# Fitting a nanobody to a bacterial DUF1659 protein

An arginine on a strand of this bacterial DUF1659 domain-containing protein places a positive charge beside a largely hydrophobic helix face. That strand, the helix and a neighbouring loop form the target site for a nanobody binder.

Target sequence: MALQSLPYNSRLILRVQIGVQSGNPVLRNRSFNNVKPNAPDEAVYVVAQTLGNLQKYPVVKVVRTNDEELVEV

Starting nanobody: EVQLLESGGGLVQPGGSLRLSCAASGFTFSDASMSWVRQAPGKGPEWVSAIFVVVPATDYADSVKGRFTISRDNSKNTLYLQMNSLRAEDTAVYYCAKLDIPGVKLSEYRGQGTLVTVSS

Computed backbone of the complex, before any changes:
């Protein structure tokens, strides 16, 4: 039996620091759906950098999530 | 060669509107993420807005959100910025920019700019 994994969906998540409360960072995720599944990570990171430049909160983490469909061939 | 030509700037009163255009050539426009950057007299460049291809999304600097709209027409190789409710602090040279992905570092190519002056 053979399985094939097919790219299905990708998301970009920016974690930004929106403030400090009681000495601890306050964090928020900004999510961007429908990232082209075959886009290289470098292209996705350029998007993340540009989004960071457009807004005032520092970006503390950039995350890409990829979903795959498993199909029997 | 990448060529970007901005137009549509001028003198406008506060509260007015302008639409900037950027004619693009020398690359496959529909594959390129694009942005607007502005530079006020005596200040450094400021990112205004971007429209992406890898992610079908647009975004804006907080200072212009709700007032400016970025758009593109791939059949005309043209990028637009609709600027409404203009304020004196929007006075700047506005540049159209192509976002490049050269390995690991963000870079941009931009045109010569179009001047927007918002004054009473």
């Amino acid at each position: 039996m053979a399985l094939q994994s097919l790219p299905y969906n990708s998301r970009l998540i920016l974690r930004v620091q929106i403030g400090v409360q009681s000495g601890n960072p306050v964090l928020r995720n900004r999510s961007f759906n429908n990232v082209k599944p075959n886009a290289p990570d470098e292209a996705v990171y350029v998007v993340a950098q540009t989004l960071g430049n457009l807004q005032k909160y520092p970006v503390v983490k950039v995350v890409r999530t990829n979903d795959e469909e498993l199909v029997e061939v | 060669e990448v060529q970007l030509l901005e137009s549509g700037g001028g003198l406008v009163q506060p509260g007015g509107s302008l639409r900037l255009s950027c004619a693009a050539s020398g690359f496959t426009f529909s594959d390129a993420s694009m942005s607007w950057v502005r530079q006020a007299p005596g200040k450094g460049p400021e990112w205004v807005s971007a429209i992406f291809v890898v992610v079908p999304a647009t975004d804006y600097a907080d200072s212009v959100k709700g007032r400016f709209t970025i758009s593109r027409d791939n059949s005309k190789n043209t990028l637009y910025l609709q600027m409404n409710s203009l304020r004196a602090e929007d006075t700047a040279v506005y540049y159209c920019a192509k976002l490049d992905i050269p390995g690991v570092k963000l870079s941009e190519y931009r045109g010569q700019g179009t001047l927007v002056t918002v004054s009473s």

Every structure here, and every gain, loss or tie, is computed rather than measured. Each step mutates the incumbent, the best design so far. Numbering runs sequentially along each chain, not by an antibody scheme, and residues belong to the binder unless marked as the target's.

## Step 1

A50 grazes target T50 and L54, V55 contacts target V35 and V47, P56 meets target N34, and L99 meets target T50. How would A50L + V55F + P56S + L99S change the predicted interaction?

It would weaken it greatly, so the starting design stays. No reliable pose emerges. The larger side chains may crowd the interface, but no single mutation can be blamed.

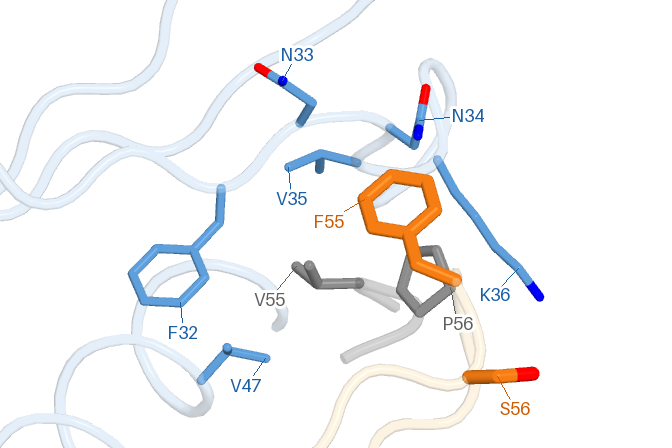
V55F and P56S, overlaid on the earlier pose near target N34, V35 and V47, with old side chains gray, new ones orange and target residues blue. These views use one predicted model apiece and draw its polar contacts as dashes; the text counts only contacts that most of the models share.

## Step 2

In CDR2, V54 forms a backbone-to-backbone hydrogen bond with target K36 and rests against target A39, V44 and V47. V54G: keep or toss?

Toss; predicted binding worsens. The binder's placement becomes uncertain, plausibly because glycine removes hydrophobic bulk and loosens the loop.

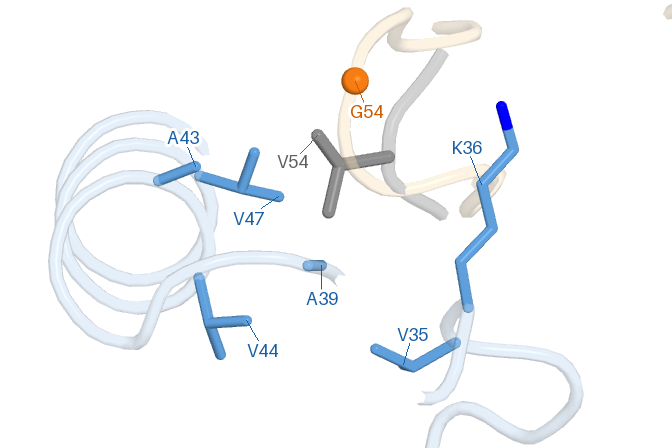
V54G beside target K36, A39, V44 and V47.

## Step 3

F52 lies against target V47, T50 and L51. D59 forms a salt bridge with target R30 and touches target L51 and L54, while G103 has no steady partner. What does F52Y + D59F + G103N do to the modelled strength of the complex?

It weakens it sharply, leaving no dependable pose. Losing the charge pair or burying tyrosine's hydroxyl could each contribute.

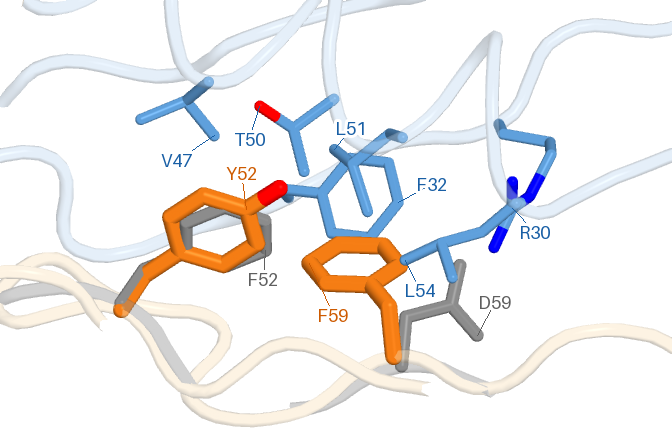
D59F and F52Y, overlaid on the earlier pose near target R30, V47 and L51.

## Step 4

P56 sits against N34 in the target's loop. Does P56G confer improved recognition of the target?

No, predicted recognition worsens. Glycine only brushes target N34, and the binder shifts. D62 gains a salt bridge with target R28, but V54 leaves target V44, among other exchanges. Proline's stiffness may help this version of CDR2.

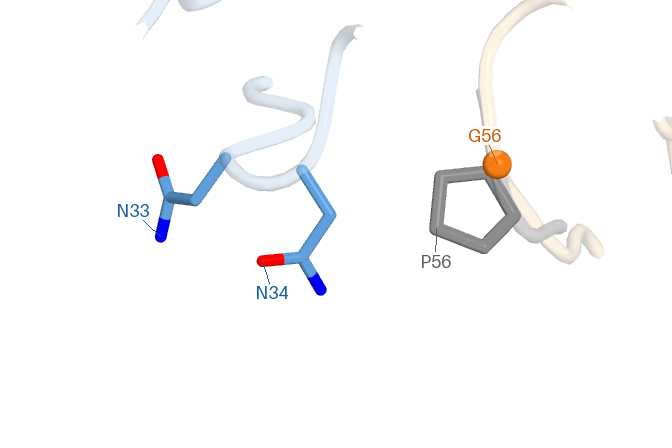
P56G beside target N33 and N34.

## Step 5

A50 lightly touches target T50 and L54, and V53 skims target K36. V54 bonds to that lysine's backbone and contacts target A39, V44 and V47. Is binding enhanced by A50K + V53E + V54L?

No, it is predicted to be much diminished. With no trustworthy pose, the cause is unclear, though new charges near a hydrophobic surface may be costly to strip of water.

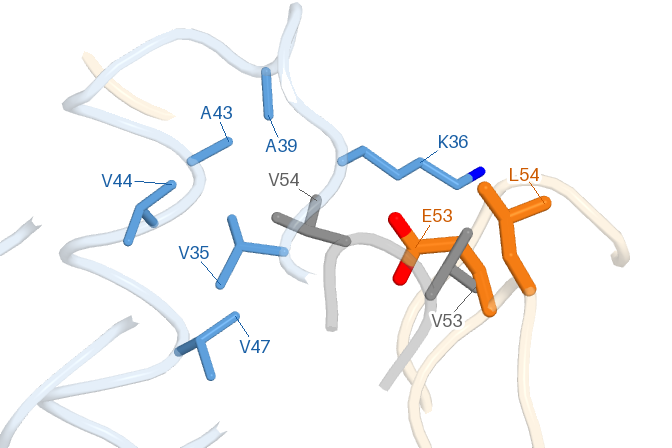
V54L and V53E, overlaid on the earlier pose near target K36, A39 and V47.

## Step 6

A50 sits at the edge of target T50 and L54, D59 pairs with target R30, and L106 makes no lasting contact. Compared with the incumbent, does A50I + D59S + L106I improve binding?

No, expected binding declines steeply, and the pose is unresolved. Enlarging position 50 and removing the salt bridge both echo earlier losses, but their effects are not separated.

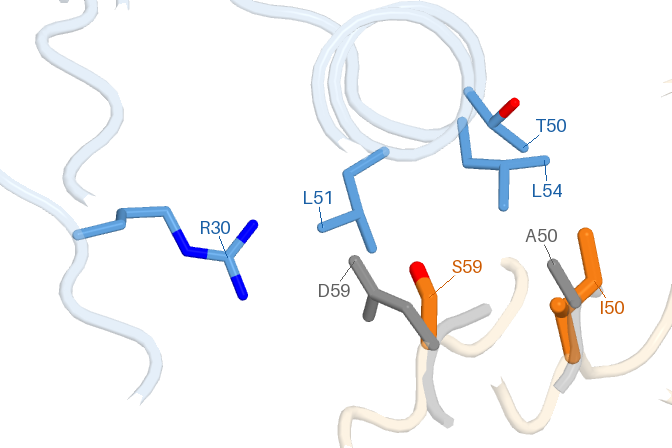
D59S and A50I beside target R30, T50 and L54.

## Step 7

V54 holds the backbone of target K36 and nestles among target A39, V44 and V47. How would V54T change the interaction?

It would be expected to weaken it. Threonine meets target A43 instead, the backbone bond disappears, and L99 leaves target T50. Threonine resembles valine in shape, so its hydroxyl probably suits this hydrophobic spot poorly in the present loop arrangement.

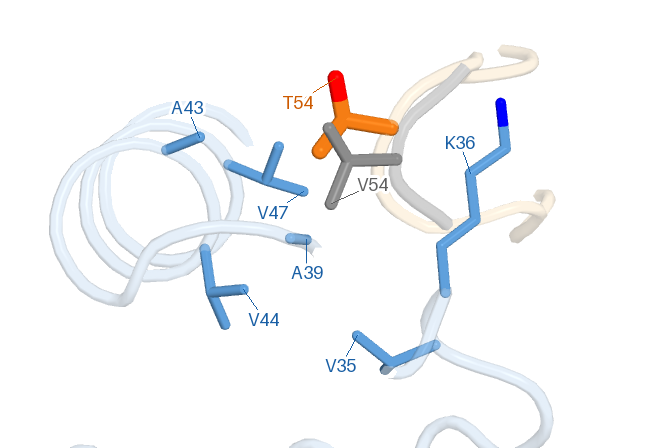
V54T beside target K36, A43 and V47.

## Step 8

A57, in CDR2, only just reaches F32 on the target's strand. A57I: keep or toss?

Keep; predicted binding improves, making this the incumbent. Isoleucine presses against target F32 and L51. It probably fills space between strand and helix that alanine leaves open, burying more hydrophobic surface.

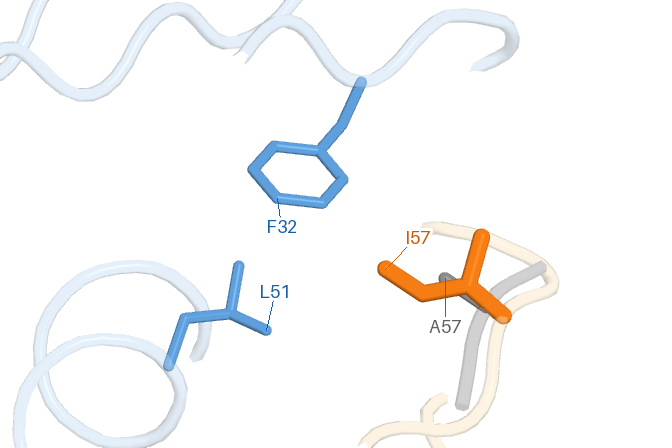
A57I beside target F32 and L51.

## Step 9

P102, in CDR3, rests on target E42 and V46. What does P102Q do to the computed strength of the complex?

It weakens it. Glutamine finds no steady partner and the pose shifts: V55 reaches target A43 and V44, while V54 loses its backbone bond to target K36. That wider rearrangement may matter more than proline's own contacts.

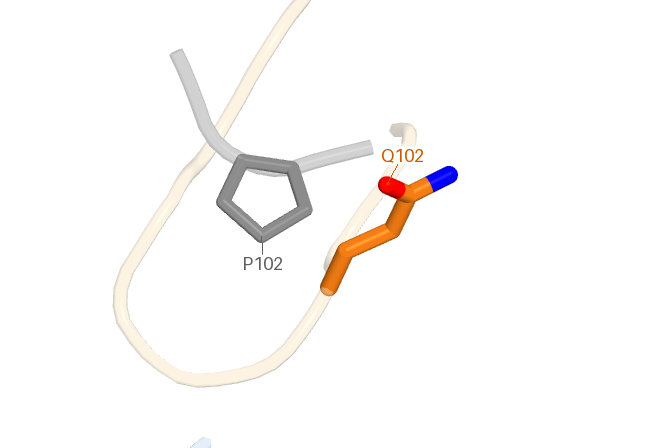
P102Q, with the old binder overlaid on the new pose and no target residue close enough to draw.

## Step 10

V54 bonds to target K36 and contacts the helix, V55 touches target V35, P56 meets target N34, and V104 has no stable contact. Does V54T + V55I + P56G + V104L confer improved recognition?

Yes, modelled recognition improves, and all four mutations carry forward. In a shifted pose, I55 takes over the backbone bond to target K36 and sits among target A39, A43, V44 and V47, leaving T54 peripheral. V53 also gains a hydrogen bond to target K36. L104 contacts target V46, Q49 and T50 and makes a backbone hydrogen bond to target N53.

V54T and P56G each hurt alone. They may be tolerated here because position 55 inherits the anchoring role.

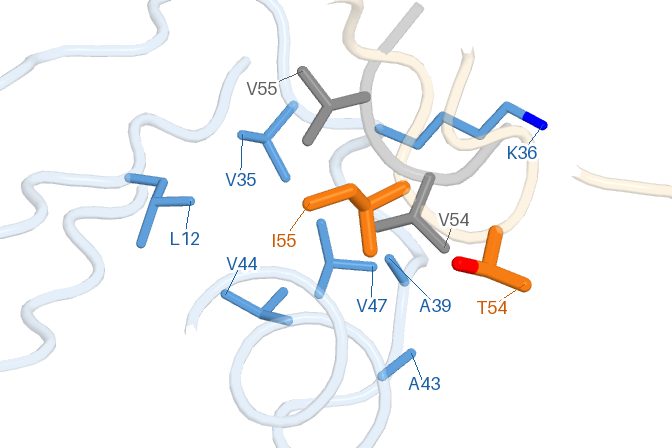
V55I and V54T beside target K36, A39, A43, V44 and V47.

## Step 11

T54 skims the target, I55 bonds to target K36 and fills the adjacent hydrophobic patch, and D59 engages target R30, F32, L51 and Q55. Is binding enhanced by T54D + I55T + D59Y?

No, predicted binding is greatly diminished, and no convincing pose remains. Added polarity at the patch and the missing salt bridge are both plausible causes.

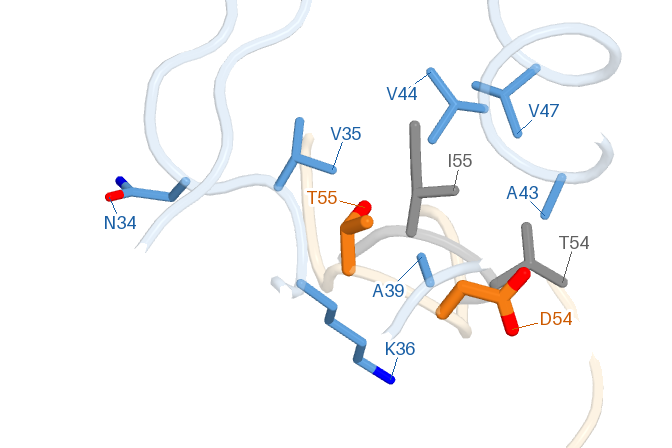
I55T and T54D, overlaid on the earlier pose near target K36, A43 and V47.

## Step 12

T54 brushes target K36, A39, A43 and V47, P102 contacts target V46, and E108 has no regular partner. Does T54V + P102T + E108L bind better than the incumbent?

No, computed binding is about on a par, so the incumbent stays. V54 meets target A43, while T102 and L108 make no steady contact. I101 and L106 replace L104 against target T50, and these exchanges may roughly cancel.

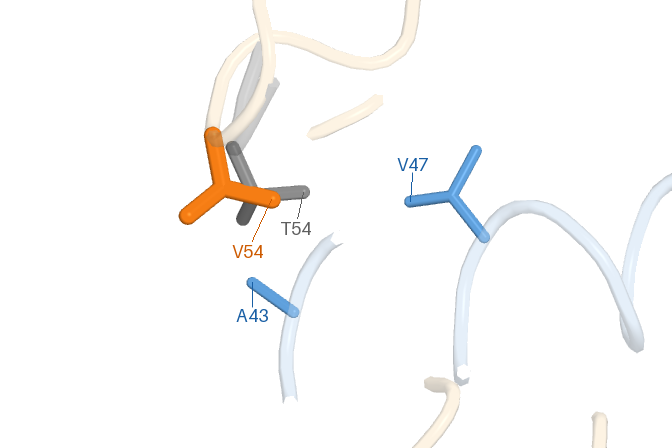
T54V beside target A43 and V47.

## Step 13

F52 covers target V47, T50 and L51, and V53 bonds to target K36. I57 contacts target F32, V35 and V47, while L104 lies along target V46, Q49 and T50. How would F52I + V53A + I57V + L104F change the predicted interaction?

It would weaken it severely. A53 preserves the backbone bond, but I52 retains only target V47, which V57 no longer reaches. F104 moves to target L54, and L106 loses that contact. Thinner coverage of the helix is a likely cause.

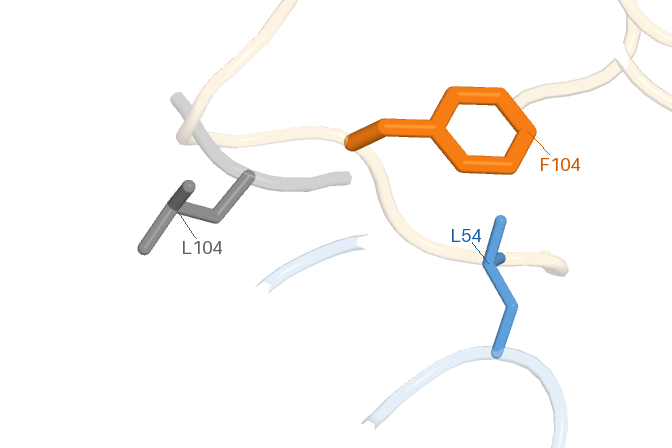
L104F beside target L54, with the old binder overlaid on the new pose.

## Step 14

T54 touches the target lightly, I55 spans target K36, A39, A43, V44 and V47, and P102 meets target V46. T54V + I55V + P102T: keep or toss?

Toss; modelled binding worsens. V55 keeps the same partners, but T102 loses target V46, I57 loses target V47, and L104 loses target T50. T54V and P102T also appear in the neutral step 12, so suspicion falls on the shorter side chain at 55, although E108L there clouds the comparison.

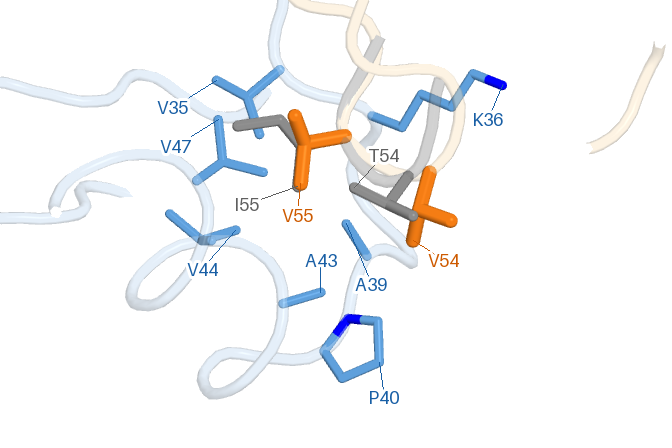
I55V and T54V beside target K36, A39, V44 and V47.

## Step 15

S33, in CDR1, has no steady contact. I55 occupies the patch by target V44, I57 meets target F32, V35 and V47, and L104 contacts target V46, Q49, T50 and N53. What does S33D + I55V + I57A + L104V do to the strength of the complex?

It is predicted to weaken it greatly. D33 stays unengaged and V55 keeps its partners, but A57 merely grazes target F32 and V104 retains only target T50. Trimming these side chains probably loosens the fit, consistent with step 8.

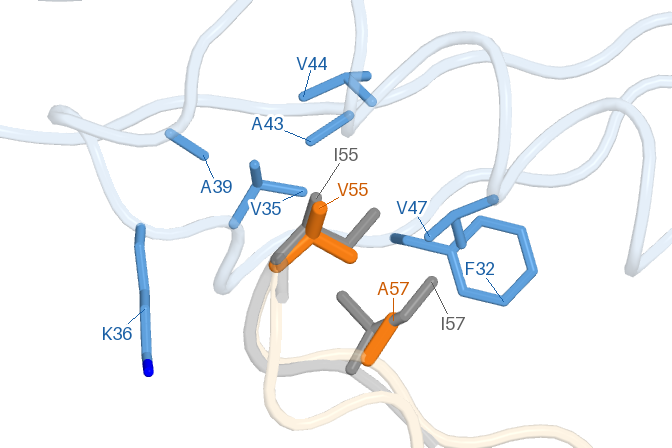
I55V and I57A beside target F32, V35, K36 and V47.

## Step 16

In CDR3, P102 touches target V46, while K105 and E108 lack lasting contacts. Does P102D + K105R + E108M confer improved recognition?

Yes, predicted recognition improves, and this becomes the incumbent. D102 and R105 have no steady partners, M108 brushes target L54, and L106 replaces L104 against target T50. These contacts do not clearly explain the gain.

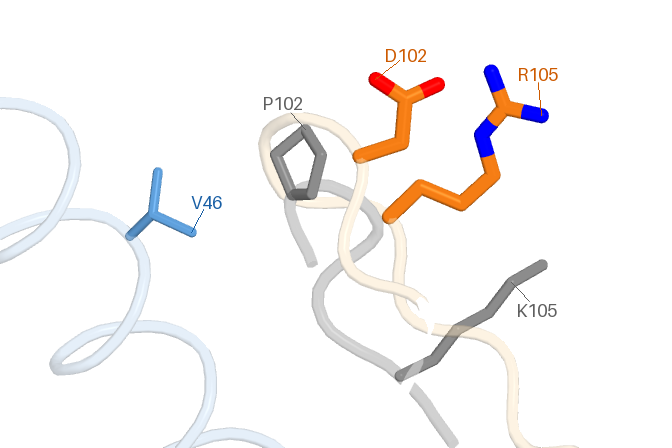
P102D and K105R, shown with target V46.

## The overall best

The design from step 16 is the best, predicted to be far better than the start. It carries V54T + V55I + P56G + A57I + P102D + V104L + K105R + E108M.

Final nanobody: EVQLLESGGGLVQPGGSLRLSCAASGFTFSDASMSWVRQAPGKGPEWVSAIFVTIGITDYADSVKGRFTISRDNSKNTLYLQMNSLRAEDTAVYYCAKLDIDGLRLSMYRGQGTLVTVSS

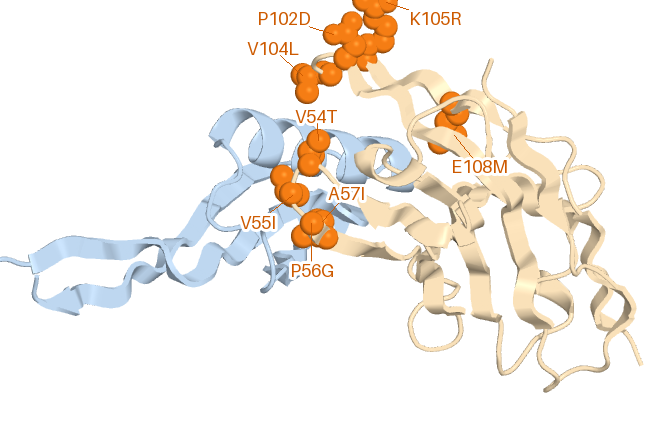
The whole final complex, with the target pale blue, the binder pale orange and side chains that differ from the start as orange spheres.

## What this target wants

The predictions favor a hydrophobic CDR2 core: phenylalanine at 52 against target V47, T50 and L51, isoleucine at 55 among target A39, A43, V44 and V47, and isoleucine at 57 against target F32, V35 and V47. Only the gain at 57 is isolated by a single mutation. Framework W47 and the CDR3 leucines at 104 and 106 cover more of the helix.

Around that core, they favor backbone hydrogen bonds from 53 and 55 to target K36, and aspartates at 59 and 62 facing target R30 and R28, respectively. K65 remains close to target R30, a possible source of repulsion.

The predictions disfavor designs that replace D59, enlarge A50, or make the core smaller or more polar, though that evidence comes mostly from combined mutations. Preferences at 54, 56 and 102 appear to depend on their neighbours, so judge them again whenever the pose shifts.